# Fitting a minibinder to a SnoaL-like protein

A protein surface that mixes hydrophobic, aromatic and charged side chains poses a double problem: a binder must cover the nonpolar groups while finding partners for the polar groups it takes away from water. Here that surface belongs to a SnoaL-like protein from Nocardia, and the binder has 91 residues. Every structure and outcome below is computed rather than measured.

Target sequence: MGSYRKATKAELRRREVDQRDPAWLAWLAEMDPALETFFAEDVTDMPSDPFSADGVATAELAAIARFSSVEAVLAPENAAAADRFQRYFGEAFVRSFEGRWMNVRVAASASLDVFFDRRGCSPVVRCPFAEFYVDTLSQLLGAVHYRNGEEWTWVYGHSVNDYAEWQVGGRLPMDKWISLQAKKARREA

Starting binder: MSEEVKKILDEVKEILGSSLASDEKVKKIAEKLKENEDKLDMDPDEVEELRELIKQAVELAAKAGTVRKAIPAILDFNRFFRKYGIYHVKF

This is the structural model for those sequences.
């Protein structure tokens, strides 16, 4: 399997505009106090390094305990807590794997407008070795939906390996790295 | 995994990564997989799991075409395909 789809010129322009959205910038500015609340109130039993595999596993179990269902995650009365769990999970990738927060709105996100209208943004994390975004809302919904404690830990654990490979491989720009990985997969298939 | 299966999975990857609404993604993925069901040279247990996902996706698409109602089907597709490197798909 290879990396093939580039964003269209129109998609890149919309994405550029979205990064300057005042609601997005305000959301980013609130990261540190939101995480402070998260560790003080939502997940009080973190390991000494909360941005670690053990921290992610702990936070996933806390998310499962906090939200009984997908509907509960999306409920307006839970929006602040759901936002804090999303910030934590994304920050784990920012801090562990050189991830970068991005505001990425797509047609699907627009259709969830009730949820995103309250927040005014659609946060994801882009890691330098991965073609796909870490979609923090999708990951929270998945953890709560499956309730197995293995959704967040799976993606984080695989990202440990992917990050290490990218570093050893010379920290290539994403387009070159994805192309190289695709050629390698075809030869080994 | 045959080259034909890899091509089908690449098409699924493109649909999942596209800007389409989630209910349209579910519909297109289900159609693509149904069209190529006999070409999926996979473990029999995985084929049976995939058939169940397609059935659930078709049922969801028939009910109502909102992104929110498509969430369970998209999560199930993401879970199934993540072993092929297709994960973290934006809704």
């Amino acid at each position: 399997m290879g990396s093939y789809r580039k964003a269209t010129k129109a998609e890149l322009r919309r994405r550029e505009v979205d990064q300057r959205d005042p609601a997005w910038l305000a959301w980013l500015a609130e990261m540190d106090p939101a995480l402070e609340t998260f560790f003080a109130e939502d997940v009080t039993d973190m390991p000494s390094d909360p941005f670690s595999a053990d921290g992610v596993a702990t936070a996933e179990l806390a998310a499962i305990a906090r939200f009984s269902s997908v509907e509960a995650v999306l409920a307006p009365e839970n929006a602040a807590a759901a936002d804090r769990f999303q910030r934590y999970f994304g920050e784990a990738f920012v801090r562990s794997f050189e991830g970068r927060w991005m505001n990425v709105r797509v047609a699907a996100s627009a259709s969830l407008d009730v949820f995103f209208d309250r927040r005014g943004c659609s946060p994801v994390v882009r890691c330098p070795f991965a073609e796909f975004y870490v979609d923090t809302l999708s990951q929270l919904l998945g953890a709560v939906h499956y309730r197995n404690g293995e959704e967040w830990t799976w993606v984080y654990g695989h990202s440990v390996n992917d990050y290490a490979e990218w570093q050893v491989g010379g920290r290539l720009p994403m387009d070159k790295w994805i192309s190289l990985q695709a050629k390698k997969a075809r030869r080994e298939a | 995994m045959s080259e034909e299966v890899k091509k089908i999975l690449d098409e699924v990857k493109e649909i999942l990564g596209s800007s389409l609404a989630s209910d349209e993604k579910v519909k297109k993925i289900a159609e693509k997989l149904k069209e190529n069901e006999d070409k999926l040279d996979m473990d029999p247990d995985e084929v049976e799991e995939l058939r169940e996902l397609i059935k659930q996706a078709v049922e969801l698409a028939a009910k109502a075409g909102t992104v929110r109602k498509a969430i369970p089907a998209i999560l199930d597709f993401n879970r199934f395909f993540r072993k092929y490197g297709i994960y973290h798909v934006k809704f």

The binder initially meets the target mainly through its fourth helix and the tail that follows. Each design makes one or more swaps in the template, meaning the best binder so far.

## Helix 4 and the loop after helix 1

The first design combines K13Y, S19N and L75D. In the template, Lys13 rests on target Phe132, Ser19 shares a backbone hydrogen bond with target Ala107, and Leu75 nestles among target Leu141, Gly142, His145 and Tyr146. Predicted affinity falls sharply, and no reliable bound arrangement emerges. Burying a carboxylate at position 75 is a plausible cause, though the swaps cannot be separated.

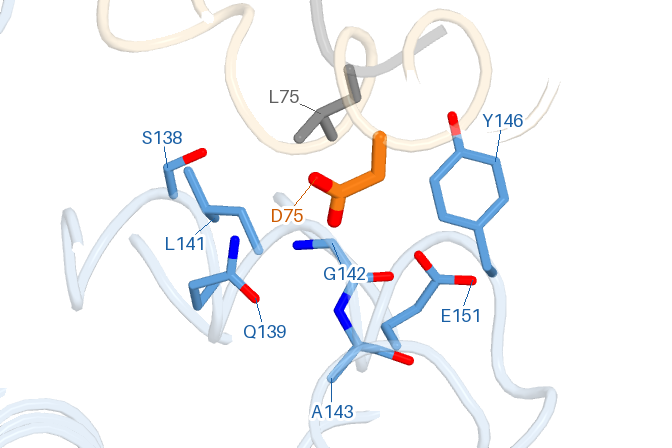
L75D overlaid on the earlier pose, with the old side chain gray, the new one orange, and target residues including Leu141 and Tyr146 blue. Dashes in these pictures mark polar contacts in a single prediction; a bond that most other predictions lack is treated as absent in the text.

Next come V67F, L75Y and Y84I, all in helix 4. Val67 touches target Ser111, Leu75 occupies the same niche, and Tyr84 has no consistent partner. This design is expected to be a much weaker binder and cannot be placed with confidence. The added rings may crowd the helix off the surface.

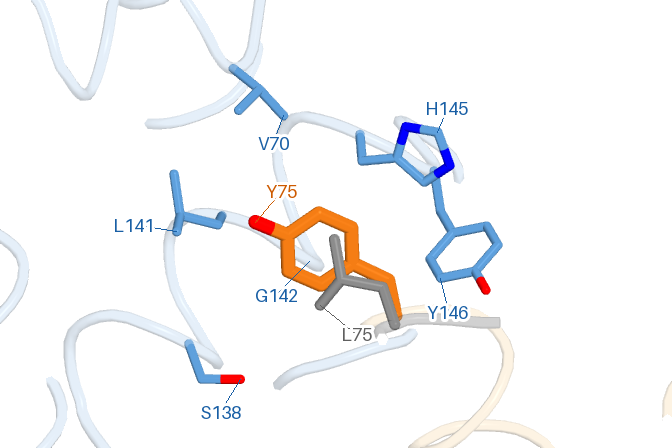
L75Y beside target Leu141, Gly142, His145 and Tyr146.

N78R changes a helix 4 asparagine that only grazes target Ser138. Predicted affinity rises, and this design becomes the template. Arg78 hydrogen-bonds to that serine, as does the backbone of binder Val89, while binder Ile71 gains contact with target Leu112. The longer side chain probably reaches a partner that asparagine could only approach.

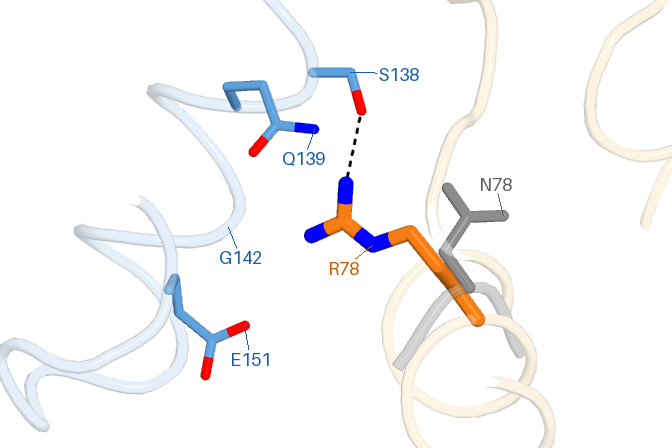
N78R with target Ser138, Gln139, Gly142 and Glu151.

S19M replaces a loop serine that now brushes target residues Val104 through Ala107. The design comes out behind in the prediction. Met19 touches target Glu11 and makes a backbone hydrogen bond with target Ala107, but binder Val89 and Phe91 lose contacts. These losses in the tail may outweigh the local gain.

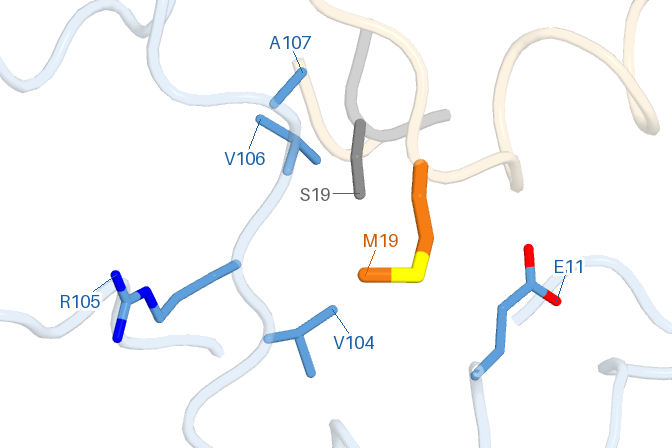
S19M near target Glu11 and Val104 through Ala107.

In the same loop, A21L enlarges an alanine lying against target Ala110. The swap is predicted to be helpful and joins N78R in the template. Leu21 itself finds no lasting contact. Instead the binder shifts, bringing its Ile86 onto target Phe132 and its Tyr87 onto target His158 while giving up some earlier contacts. The benefit therefore seems to come from repositioning.

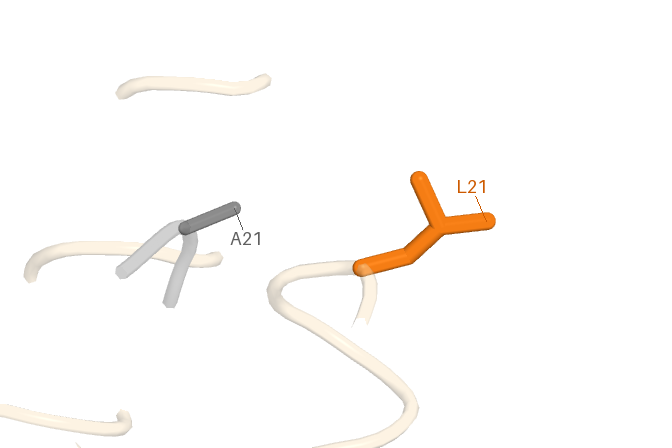
A21L, with the old binder overlaid on the new pose and no target residue near enough to draw.

## The tail and its neighboring helices

E59P, I71S and H88Y arrive together. Glu59 in helix 3 skims target Ala107, Ile71 in helix 4 contacts target Val70 and Phe116, and His88 in the tail lies along target Phe132, Tyr133 and Val134. Predicted affinity falls steeply, leaving no trustworthy pose. Proline can disrupt a helix, serine removes hydrophobic bulk, and tyrosine needs more room, so any of them could contribute.

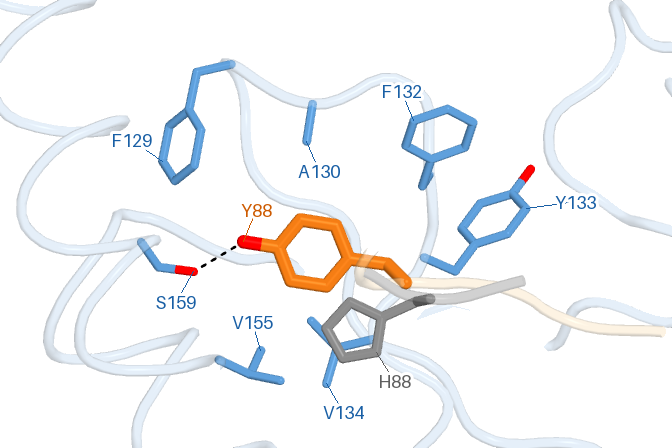
H88Y among target Phe132, Tyr133, Val134 and Ser159.

K90N shortens a tail lysine that touches target Val106 and forms a salt bridge with target Asp135. The swap is predicted to weaken binding greatly. The binder moves, and Asn90 settles against target Ala107 and Tyr133. In this template, the new contacts apparently fail to compensate for the lost charge pair.

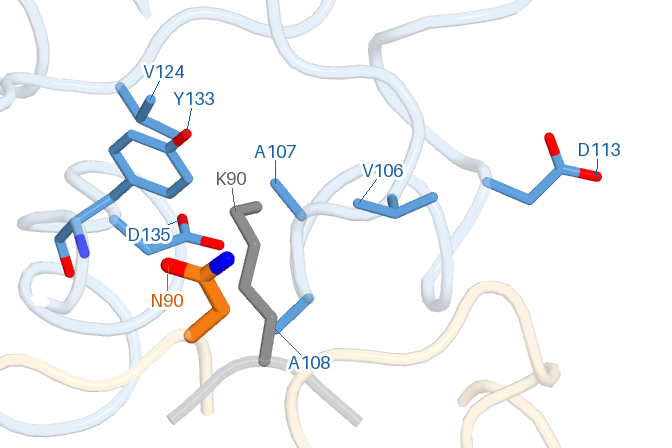
K90N with target Val106, Ala107, Tyr133 and Asp135.

Another design joins P72R, R82K and I86F. In helix 4, Pro72 touches target His145, while Arg82 leans on target Trp154 and bonds to both the side chain and backbone of target Glu151. Ile86 in the tail meets target Phe132. The combination comes out far behind in the prediction. Most of these contacts survive, and Arg72 adds a salt bridge to target Glu71. Lys82 lacks the hydrogen bond to the backbone, but the contacts do not clearly explain so large a drop.

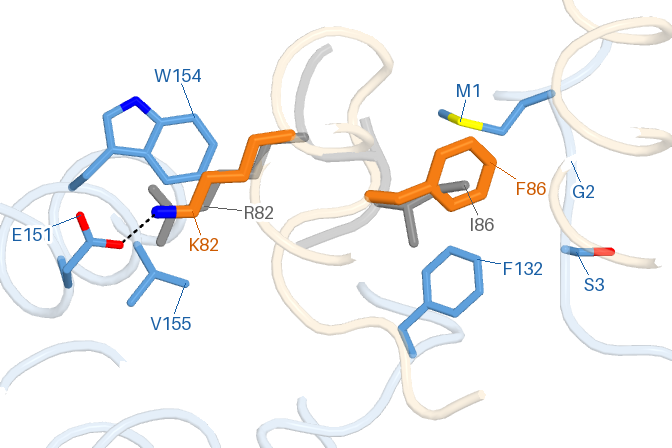
R82K and I86F with target Phe132, Glu151 and Trp154.

I86M alone changes the isoleucine on target Phe132. A much weaker binder is expected. Met86 holds no steady contact, and the binder shifts so that its Lys13 returns to that ring. An unbranched, flexible side chain may be less able to hold the tail in place.

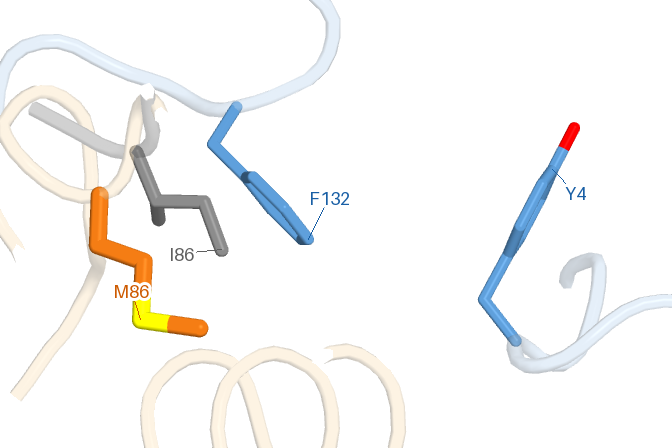
I86M near target Tyr4 and Phe132.

## Along the face of helix 4

V67D puts a charge where valine lightly touches target Leu112. The swap is predicted to be harmless but brings no clear gain, so the template keeps valine. Asp67 contacts that leucine and hydrogen-bonds to target Ser111, which may offset the cost of partly burying its charge.

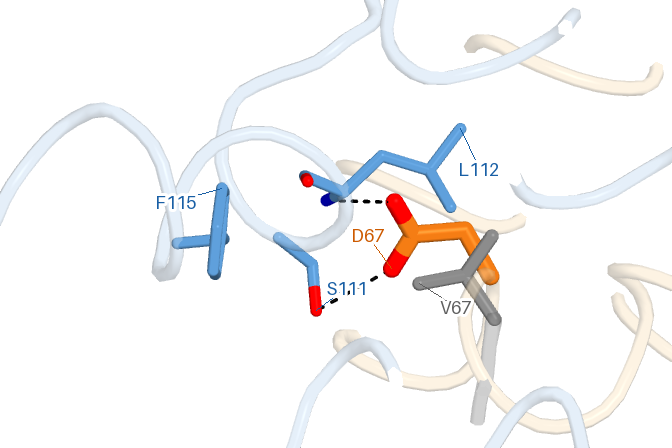
V67D beside target Ser111, Leu112 and Phe115.

R79Y replaces an arginine that lies against target Tyr146 and pairs with target Glu151. Predicted affinity falls. Tyr79 touches both residues but cannot form the salt bridge, suggesting that charge matters here beyond simple contact.

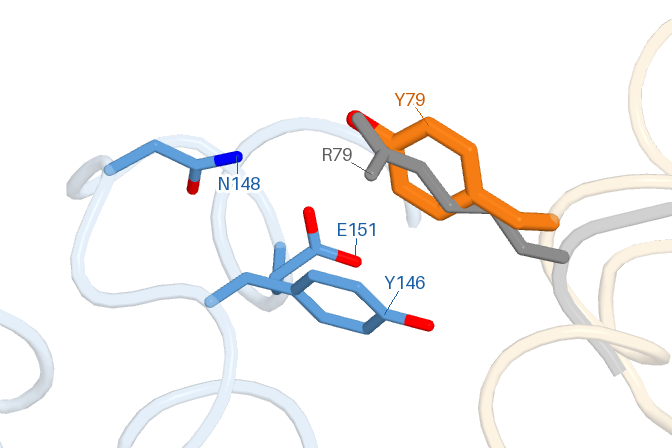
R79Y with target Tyr146, Asn148 and Glu151.

## The tail against the Phe132 loop of the target

The next design combines E37A, I86L and K90N. Glu37 in helix 2 has no regular target contact, Ile86 rests on target Phe132, and Lys90 engages target Val106 and Asp135. The design comes out ahead in the prediction, and all three swaps enter the template. Ala37 remains without a partner, Leu86 touches target Met1, and binder Tyr87 gains contact with target Asp162. Asn90 lies against target Val106 and Phe132 and hydrogen-bonds to the backbone of target Tyr133. Since K90N alone is predicted to be very harmful, its effect appears to depend on its companions, perhaps on nearby Leu86.

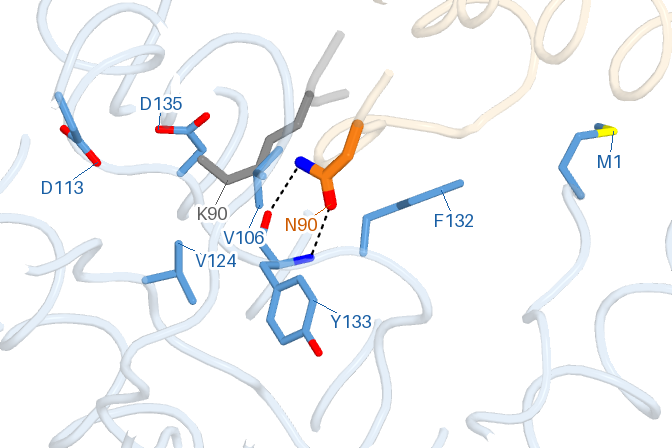
K90N with target Val106, Phe132, Tyr133 and Asp135.

N90L exchanges that asparagine, with its bond to target Tyr133, for a nonpolar residue of similar size. Predicted affinity falls a long way. Leu90 contacts target Leu112 instead, and binder Tyr87 and His88 lose their respective contacts with target Asp162 and Phe93. A polar anchor here probably helps organize the tail.

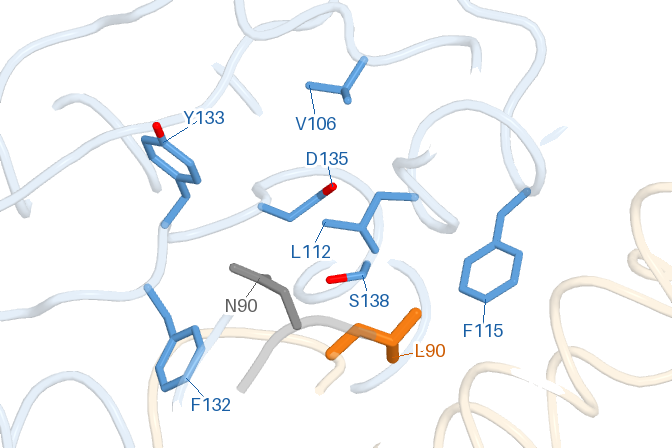
N90L among target Val106, Leu112, Phe132 and Tyr133.

## Nonpolar and aromatic side chains of helix 4 and the tail

I71K alters an isoleucine surrounded by target Val70, Leu112 and Leu141. The swap is predicted to be very harmful. Of those partners, Lys71 keeps only Leu141. This greasy patch likely favors a branched hydrocarbon over a chain whose charged tip needs water.

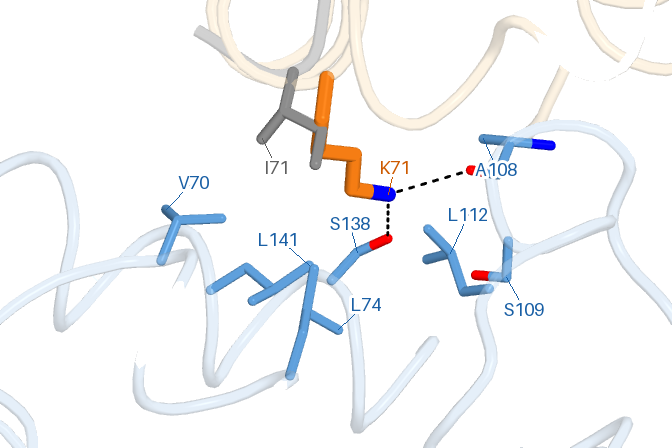
I71K facing target Val70, Leu112 and Leu141.

R68Q, Y84I and Y87F are made together. Arg68 lies on target Leu74, Tyr84 still lacks a partner, and Tyr87 contacts target Trp154, His158 and Asp162. The prediction puts this design far behind. In a shifted pose, Gln68 meets target Phe116, while Phe87 keeps its aromatic neighbors but loses the aspartate. The missing hydroxyl may matter, although no design tests it alone.

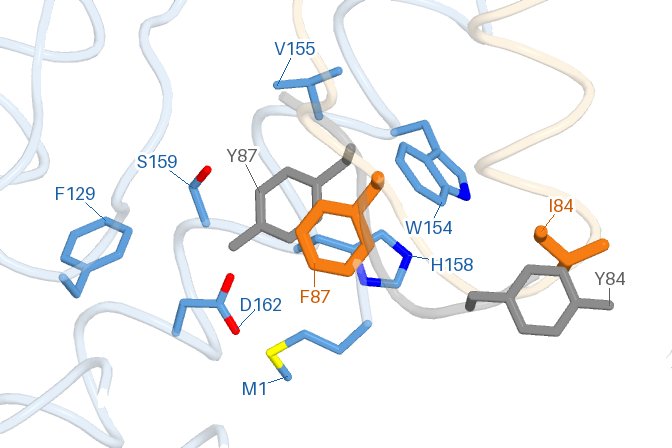
Y87F and Y84I with target Trp154, His158 and Asp162.

L75F enlarges the leucine set among target Leu141, Gly142, His145 and Tyr146. It is predicted to weaken binding severely. Phe75 retains all these neighbors and its backbone hydrogen bond to target Tyr146, so lost contacts offer no explanation. The niche may fit a rigid ring poorly, consistent with the earlier design containing L75Y.

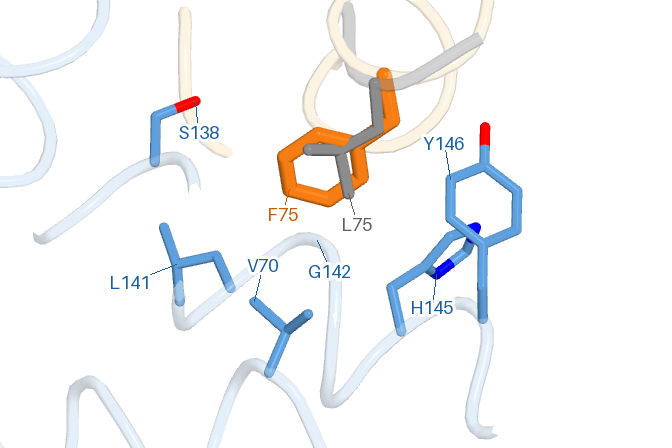
L75F against target Leu141, Gly142, His145 and Tyr146.

D45G, Y84F and F91V change peripheral residues. Asp45 in helix 3 just reaches target Arg186, Tyr84 has no stable contact, and terminal Phe91 brushes target Val106 through Ala108. The design is expected to be a weaker binder. None of the new residues holds a target contact, and binder Tyr87 and His88 again lose target Asp162 and Phe93. The swaps may unsettle the tail indirectly.

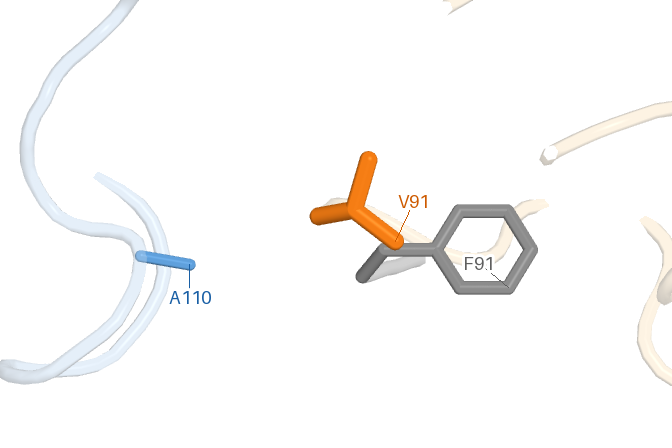
F91V near target Ala110.

## The whole interface

The best design carries A21L, E37A, N78R, I86L and K90N, and is expected to be a much stronger binder than the starting protein. Its interface is predicted with confidence.

Final binder: MSEEVKKILDEVKEILGSSLLSDEKVKKIAEKLKENADKLDMDPDEVEELRELIKQAVELAAKAGTVRKAIPAILDFRRFFRKYGLYHVNF

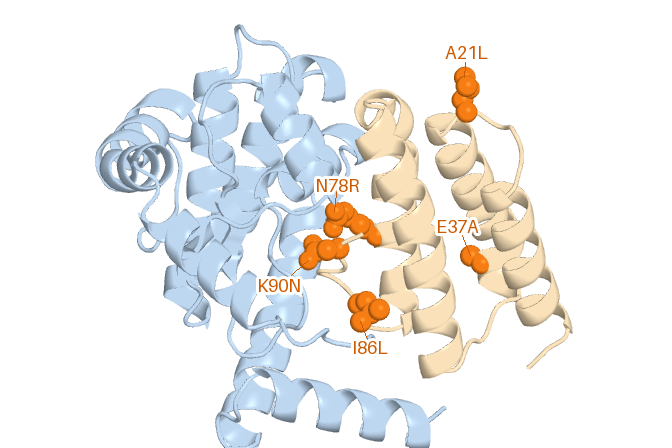
The final complex, with the target pale blue, the binder pale orange, and side chains that differ from the start as orange spheres.

The predictions favor a fourth helix with aliphatic side chains at its center: Ile71 against target Val70, Leu112 and Leu141, and Leu75 beside target Gly142 and Tyr146. Farther along, they favor long, positively charged residues. Binder Arg78 reaches target Asp135 and Ser138, while binder Arg79 and Arg82 pair with target Glu151. Binder position 67 is more forgiving, accepting valine or aspartate.

In the tail, the favored arrangement places Tyr87 against target Trp154, His158 and Asp162, and His88 against target Phe93, Phe132 and Val134. Position 86 does best with a branched aliphatic residue. Position 90 prefers a polar side chain with a partner, either lysine with target Asp135 or, alongside E37A and I86L, asparagine with the backbone of target Tyr133. Away from direct contact, binder Leu21 appears to help set the pose.

The predictions discourage lysine at binder position 71, a ring at 75, loss of charge at 79, methionine at 19 or 86, and leucine at 90. They also favor judging tail swaps in combination, because the same residue can find different partners as the rest of the binder changes.